User: A tyrosine on a strand of my target, the proteinase inhibitor I42 chagasin domain-containing protein from Dehalococcoidia, lies against two helices of a 90-residue minibinder.

The target sequence is: MYQVSVNNPEKKVKKGEYLKFTIANFPPNTALDYNIVQHNEYKSLGLGSVTSDANGGGTFATQLNNNPGKYSITVRNYTYGSAKDDFVIVEE

The starting binder is: MEKLARNVLAIMKAAYDEMKKKKGEIEKGKYDDEEKDDIAYDFASDFYGFEKFIKRIEKSGKVSKKTIKKMKKMLKKFEKLLKELIKAAQ

Structure prediction before any mutation:
């Protein structure tokens, strides 16, 4: 089963800092899309791409300058499958 | 690439049908707030994934105009239903 885990302590990201996430169990050496969506209006912050390593995993980071609130990151292998994890953006 | 695009179109149609089912269930009060949030998030994520896929294959030039047109029409229907589902979930 595909896995995505937000690594920031308590799954909290301070505005302007990096969201850190680890993927696992994806096909190896595969370009994957990720998307970060806000939960109150379900609007995307934009789409990015990461590439899994030879073990089907990896650790990545992306900088977020968005308003406080509940978010999720989804990592998707085309239409074959996806995984997600929740996090919050905090002011401090 | 044409065969892949047609398969994705079928997946989009199935996801649309599932969304219609979930919207009806939400309207009947089947789900609590957390469950509704998860449902809305998942379909929104699907929409953004389909949108990016369609843009990617259109740019490739390896998929027929007819198939691209069908996918874009389905994407518009998906987006309309998604907005209705999100409203019902609030």
């Amino acid at each position: 089963m595909y896995q995505v885990s937000v690594n920031n302590p308590e799954k909290k990201v301070k505005k302007g800092e990096y969201l850190k996430f680890t993927i696992a169990n994806f096909p190896p050496n595969t370009a994957l899309d990720y998307n970060i969506v806000q939960h109150n209006e379900y609007k995307s912050l934009g789409l990015g791409s990461v590439t899994s390593d030879a073990n089907g995993g990896g650790t990545f980071a992306t900088q977020l300058n968005n308003n406080p609130g509940k978010y999720s990151i989804t990592v998707r292998n085309y239409t074959y499958g996806s995984a997600k994890d929740d996090f919050v953006i905090v002011e401090e | 690439m044409e065969k892949l695009a047609r398969n994705v179109l079928a997946i989009m149609k199935a996801a649309y049908d599932e969304m219609k089912k979930k919207k009806g269930e939400i309207e009947k009060g089947k789900y609590d707030d957390e469950e509704k949030d998860d449902i809305a998030y998942d379909f929104a994520s699907d929409f953004y994934g389909f949108e990016k896929f369609i843009k990617r294959i259109e740019k490739s030039g390896k998929v027929s105009k007819k198939t691209i047109k069908k996918m874009k029409k389905m994407l518009k229907k998906f987006e309309k239903l998604l907005k209705e589902l999100i409203k019902a979930a609030q």

How do they meet?

Reply: That tyrosine is the target's Y42, part of a site made of strands and loops. The binder's second helix supplies most contacts, running from target H39 and Y42 to D33 and Y78. Its first helix reaches target T79, and its third touches Y42 through I86. All structures and outcomes here are computed, and none is measured.

User: Each step mutates the parent, the best binder so far. What does Y41F do?

Reply: Y41F underperforms in silico. On the second helix, phenylalanine keeps the packing against target V37, H39, Y42, S72 and K84, but loses the hydrogen bonds to T74 and the S72 backbone. A ring this large may need its hydroxyl to suit such polar surroundings.

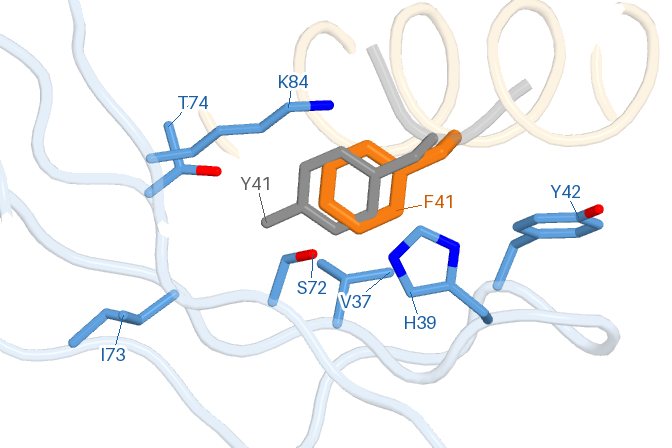
Y41F beside target V37, H39, Y42, S72, T74 and K84, with the old side chain gray, the new one orange and the target's residues blue. The close-ups each come from a single predicted structure, whose polar contacts are dashed; a bond that most other predictions lack is treated as absent in the text.

User: And D37P, on the same helix?

Reply: The predicted effect is strongly negative. Binder D37 hydrogen-bonds to target H39 and Y42 and forms a salt bridge with K70. With proline, the binder cannot be placed reliably. Proline lacks the carboxylate and constrains the backbone, and either could matter.

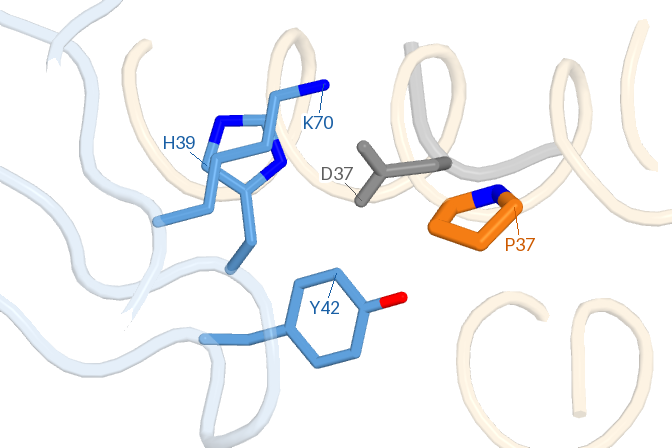
D37P with target H39, Y42 and K70.

User: What about D37E/Y41W/F53L together?

Reply: That combination comes out far behind in the prediction, with no trustworthy binding arrangement. It lengthens the acid beside target H39, enlarges the ring beside Y42 and removes a ring that rests on Y78. Crowding is plausible, but no single mutation can be blamed.

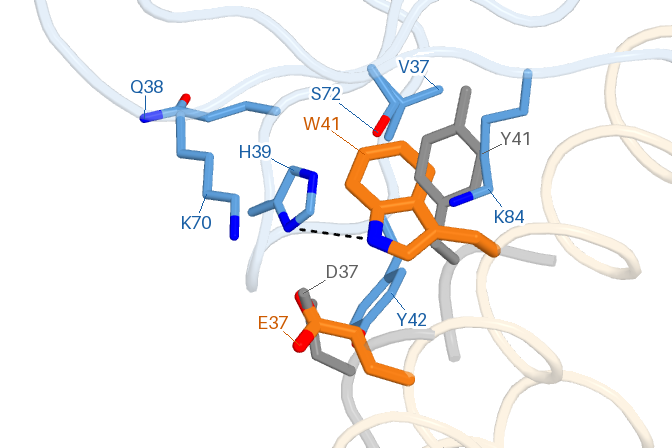
Y41W and D37E near target V37, H39, Y42, K70, S72 and K84.

User: How does Y48F fare?

Reply: It is predicted to bind more weakly. Binder Y48, midway along the second helix, hydrogen-bonds to the backbone of target Y42 and S44. Phenylalanine still lies against V37 and S44 and adds N35, but loses those bonds. The hydroxyl probably helps by pairing with the strand's exposed backbone.

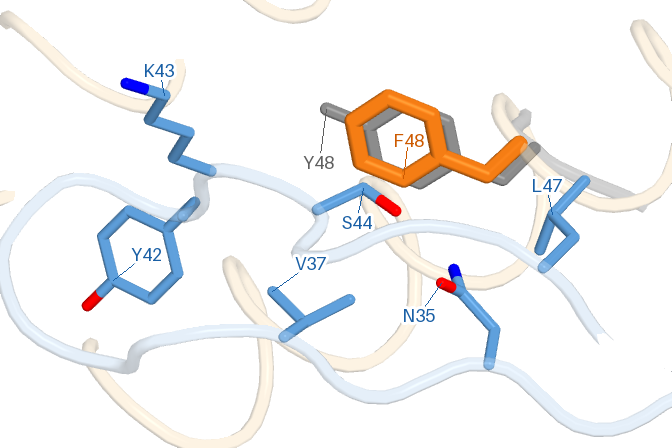
Y48F among target N35, V37, Y42, K43, S44 and L47.

User: What happens with V8R, on the first helix?

Reply: V8R is predicted to be deleterious. Arginine touches target T79 as valine does, gaining no partner for its charge, while binder Y41 loses its bond to the target's S72 backbone. A small shift of the binder could be responsible, though the contacts leave the cause uncertain.

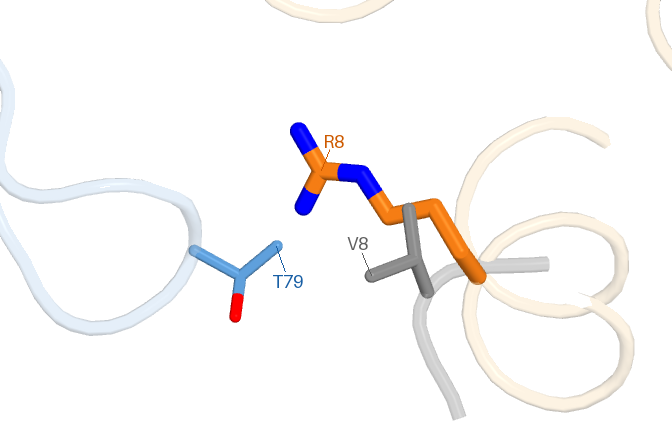
V8R next to target T79.

User: And Y41V?

Reply: Y41V outperforms in silico and becomes the parent. Valine keeps only the packing on target H39 and Y42. Binder D37 gains a hydrogen bond to the target's N40 backbone but loses its salt bridge with K70. Binder S45 loses its bond to target R76, and binder D38 approaches the like-charged target D86.

Since phenylalanine and valine both lack the hydroxyl, size may be the difference: a small side chain could let the helix settle against the target's H39 loop, outweighing those costs.

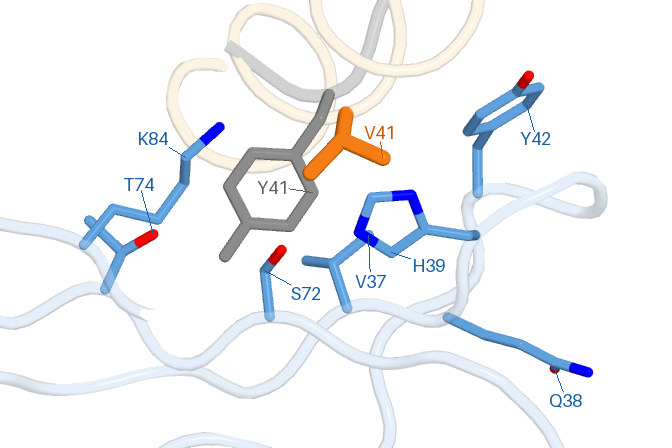
Y41V with target V37, H39, Y42, S72, T74 and K84.

User: What does I11M do to this parent?

Reply: It is predicted to be neutral, so the parent stays. On the first helix, isoleucine only grazes target Y78 and T79, whereas methionine packs against both. Binder S45 bonds to target R76 again and the G49 backbone bonds to Y78, but binder R56 stops resting on that ring. The changes may offset one another.

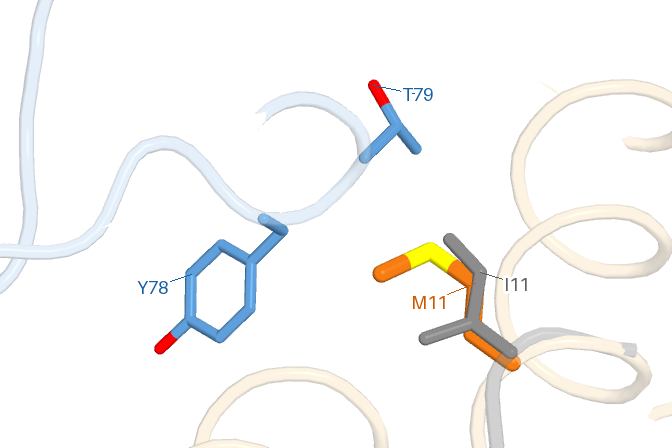
I11M beside target Y78 and T79.

User: How about D42Y/Y48W/Q90E?

Reply: The predicted effect is large and negative, and the set is dropped. Binder position 42 loses its salt bridge with target K84. Tryptophan at 48 keeps contact with target S44 and a bond to the Y42 backbone, but leaves K43. Glutamate at the binder's end makes no lasting contact. Poorly accommodated bulk may contribute, but this step cannot separate the mutations.

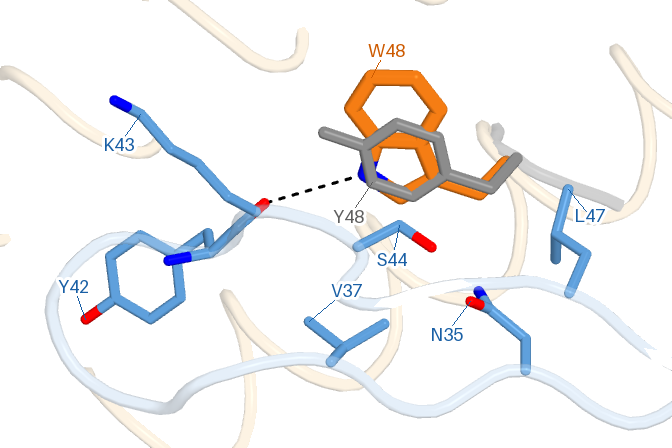
Y48W among target N35, V37, Y42, K43, S44 and L47.

User: And D37Y?

Reply: D37Y is predicted to be highly deleterious. In the parent, the aspartate bonds to target H39, Y42 and the N40 backbone; with tyrosine, no dependable complex emerges. Proline, tyrosine and the combination containing glutamate all share that result, suggesting that this spot needs a short hydrogen-bond acceptor.

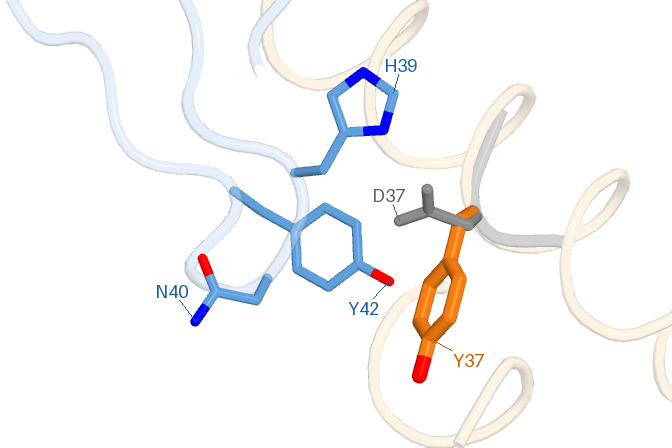
D37Y facing target H39, N40 and Y42.

User: What about Q90S?

Reply: It comes out level in the prediction and is not kept. The terminal glutamine only brushes target N40 and Y42, and serine has no stable contact, so there is apparently little to lose. Elsewhere, binder L4 replaces R56 in packing on target Y78.

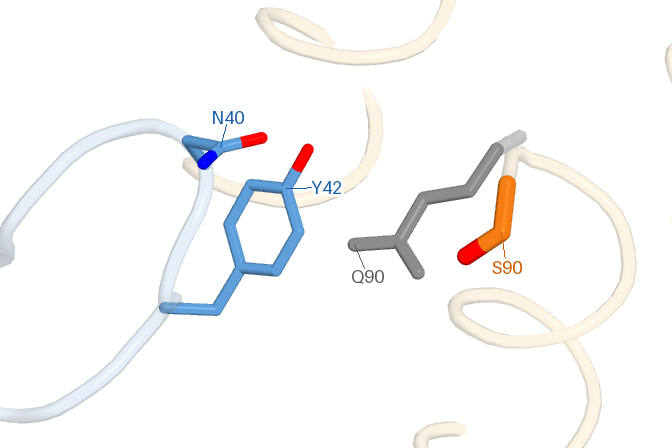
Q90S near target N40 and Y42.

User: What does D42S change?

Reply: The predicted effect is negligible, and the parent stands. Serine gives up the salt bridge with target K84 and gains nothing. That pair seems dispensable, perhaps because water competes for both charges.

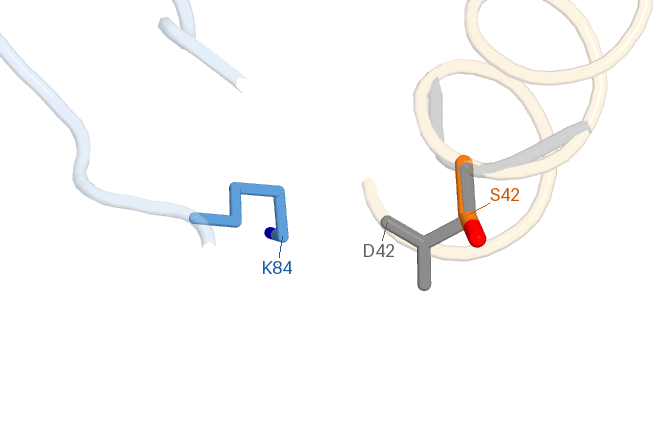
D42S opposite target K84.

User: And I26V/A40V/S45D?

Reply: Together they are predicted to be neutral and are not carried forward. Binder position 26 stays off the interface, and valine at 40 rests on target Y42 as alanine does. Aspartate at 45 keeps a bond to target N35, trades its bond to T74 for packing and forms a salt bridge with R76. The new charge pair brings no net gain in this company.

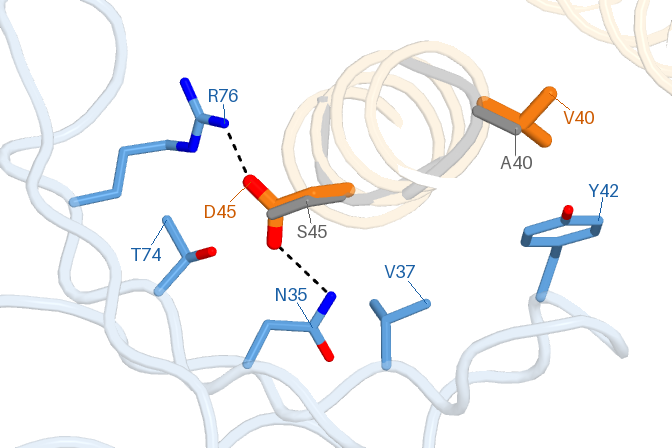
S45D and A40V with target N35, V37, Y42, T74 and R76.

User: How does R56V do?

Reply: It performs about like the parent in silico, so arginine stays. Valine abandons a salt bridge with target D33, plus a hydrogen bond and packing with Y78. Binder K52 also loses its bond to the target's G48 backbone, while binder S45 regains R76. The arginine's contacts, at the interface's edge, apparently add little.

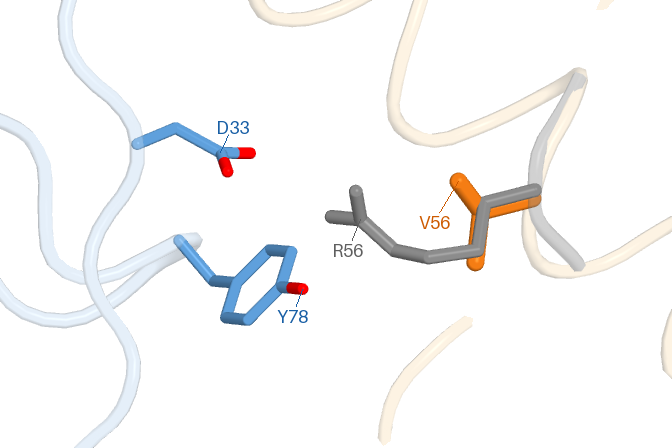
R56V near target D33 and Y78.

User: What about V41T/G49M/Q90R?

Reply: This design is predicted to bind more tightly and becomes the parent. Threonine at 41 stays small, keeps target H39 and Y42, adds V37 and hydrogen-bonds to H39. Binder G49 hardly reaches the target, whereas methionine spreads across D33, Y34, N35, L47, T74, R76 and Y78, its backbone bonding to Y78. Arginine at 90 bonds to the target's N40 backbone. Binder A44 also meets target Y42, while R56 stops packing on Y78.

Filling the space over the strands is an appealing explanation, and methionine suits a helix better than glycine, but the credit belongs to the set.

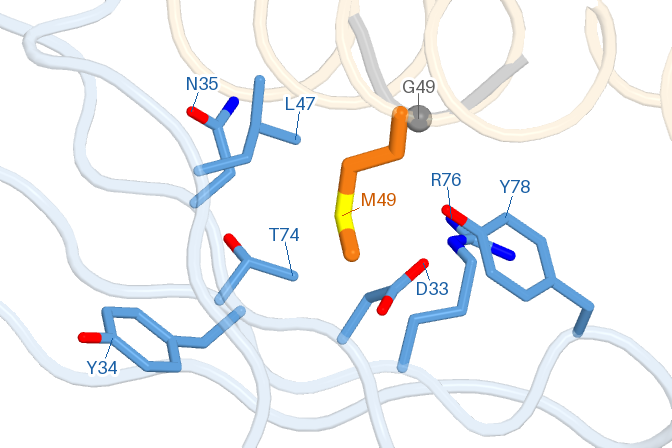
G49M with target D33, Y34, N35, L47, T74, R76 and Y78.

User: And L4I/F53L/R90A?

Reply: The prediction shows little difference, so the parent is retained. Isoleucine at 4 packs on target Y78 and bonds to it through its backbone, and leucine at 53 still touches that ring. Binder V8 gains contact with it as M49 loses contact. Alanine at 90 drops the bond to target N40. Y78 seems to accept varied nonpolar partners, and neither F53 nor R90 looks essential.

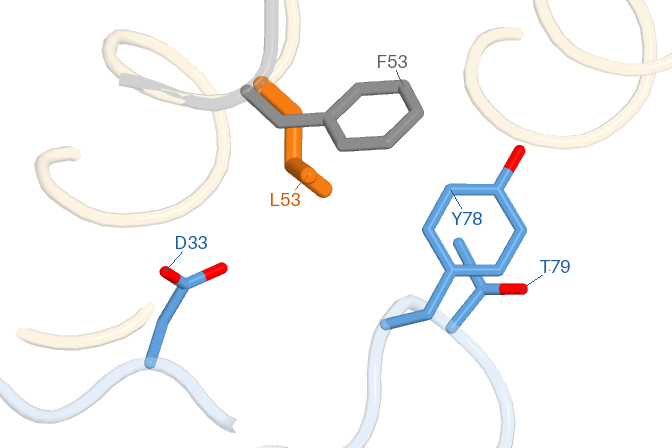
F53L beside target D33, Y78 and T79.

User: What does I11M do in this background?

Reply: Here it comes out ahead in the prediction and is kept. Isoleucine and methionine both pack on target T79, so the contacts do not explain the gain. Because the same mutation is neutral in the earlier parent, its value seems to depend on the rest of the binder.

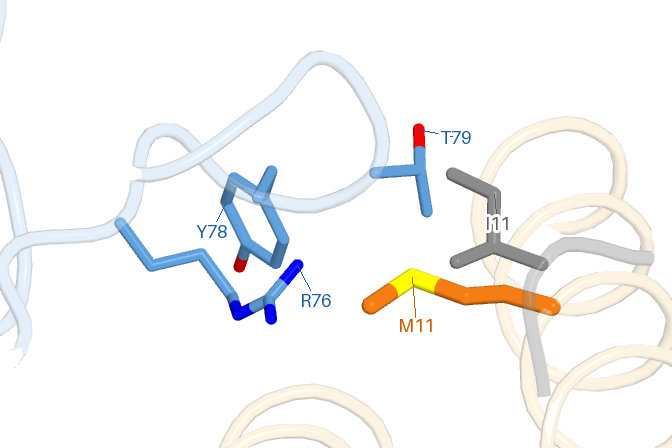
I11M near target R76, Y78 and T79.

User: Which design is best overall?

Reply: The one carrying I11M/Y41T/G49M/Q90R, which far outperforms the start in silico and has a confidently modelled interface.

Its sequence is: MEKLARNVLAMMKAAYDEMKKKKGEIEKGKYDDEEKDDIATDFASDFYMFEKFIKRIEKSGKVSKKTIKKMKKMLKKFEKLLKELIKAAR

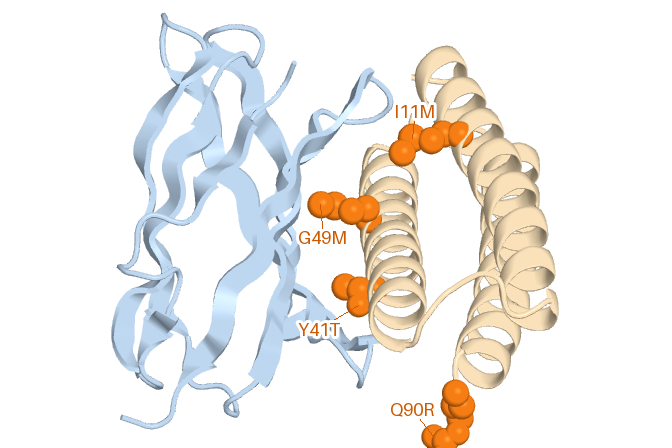
The whole final complex, with the target pale blue, the binder pale orange and side chains that differ from the start as orange spheres.

User: So what does this target want from a binder?

Reply: The predictions favor a helix laid along the strands and anchored at target H39, N40 and Y42. There they favor aspartate at binder position 37 and a small branched side chain at 41, either valine or threonine, with A40, A44 and I86 around the target's tyrosine.

Farther along, they prefer tyrosine to phenylalanine at 48, although its backbone bonds are absent from the final model. The best design lays methionine at 49 across target D33, N35, L47 and R76, though that mutation is never tested alone. Nonpolar side chains at binder 4, 11 and 53 meet target Y78 and T79, with methionine favored at 11 in this background.

Binder D46 and K52 pair with target R76 and D33, but their worth is untested, and the salt bridges from D42 and R56 appear optional. The predictions argue against replacing D37, placing a large ring at 41, removing the hydroxyl at 48 or putting arginine at 8.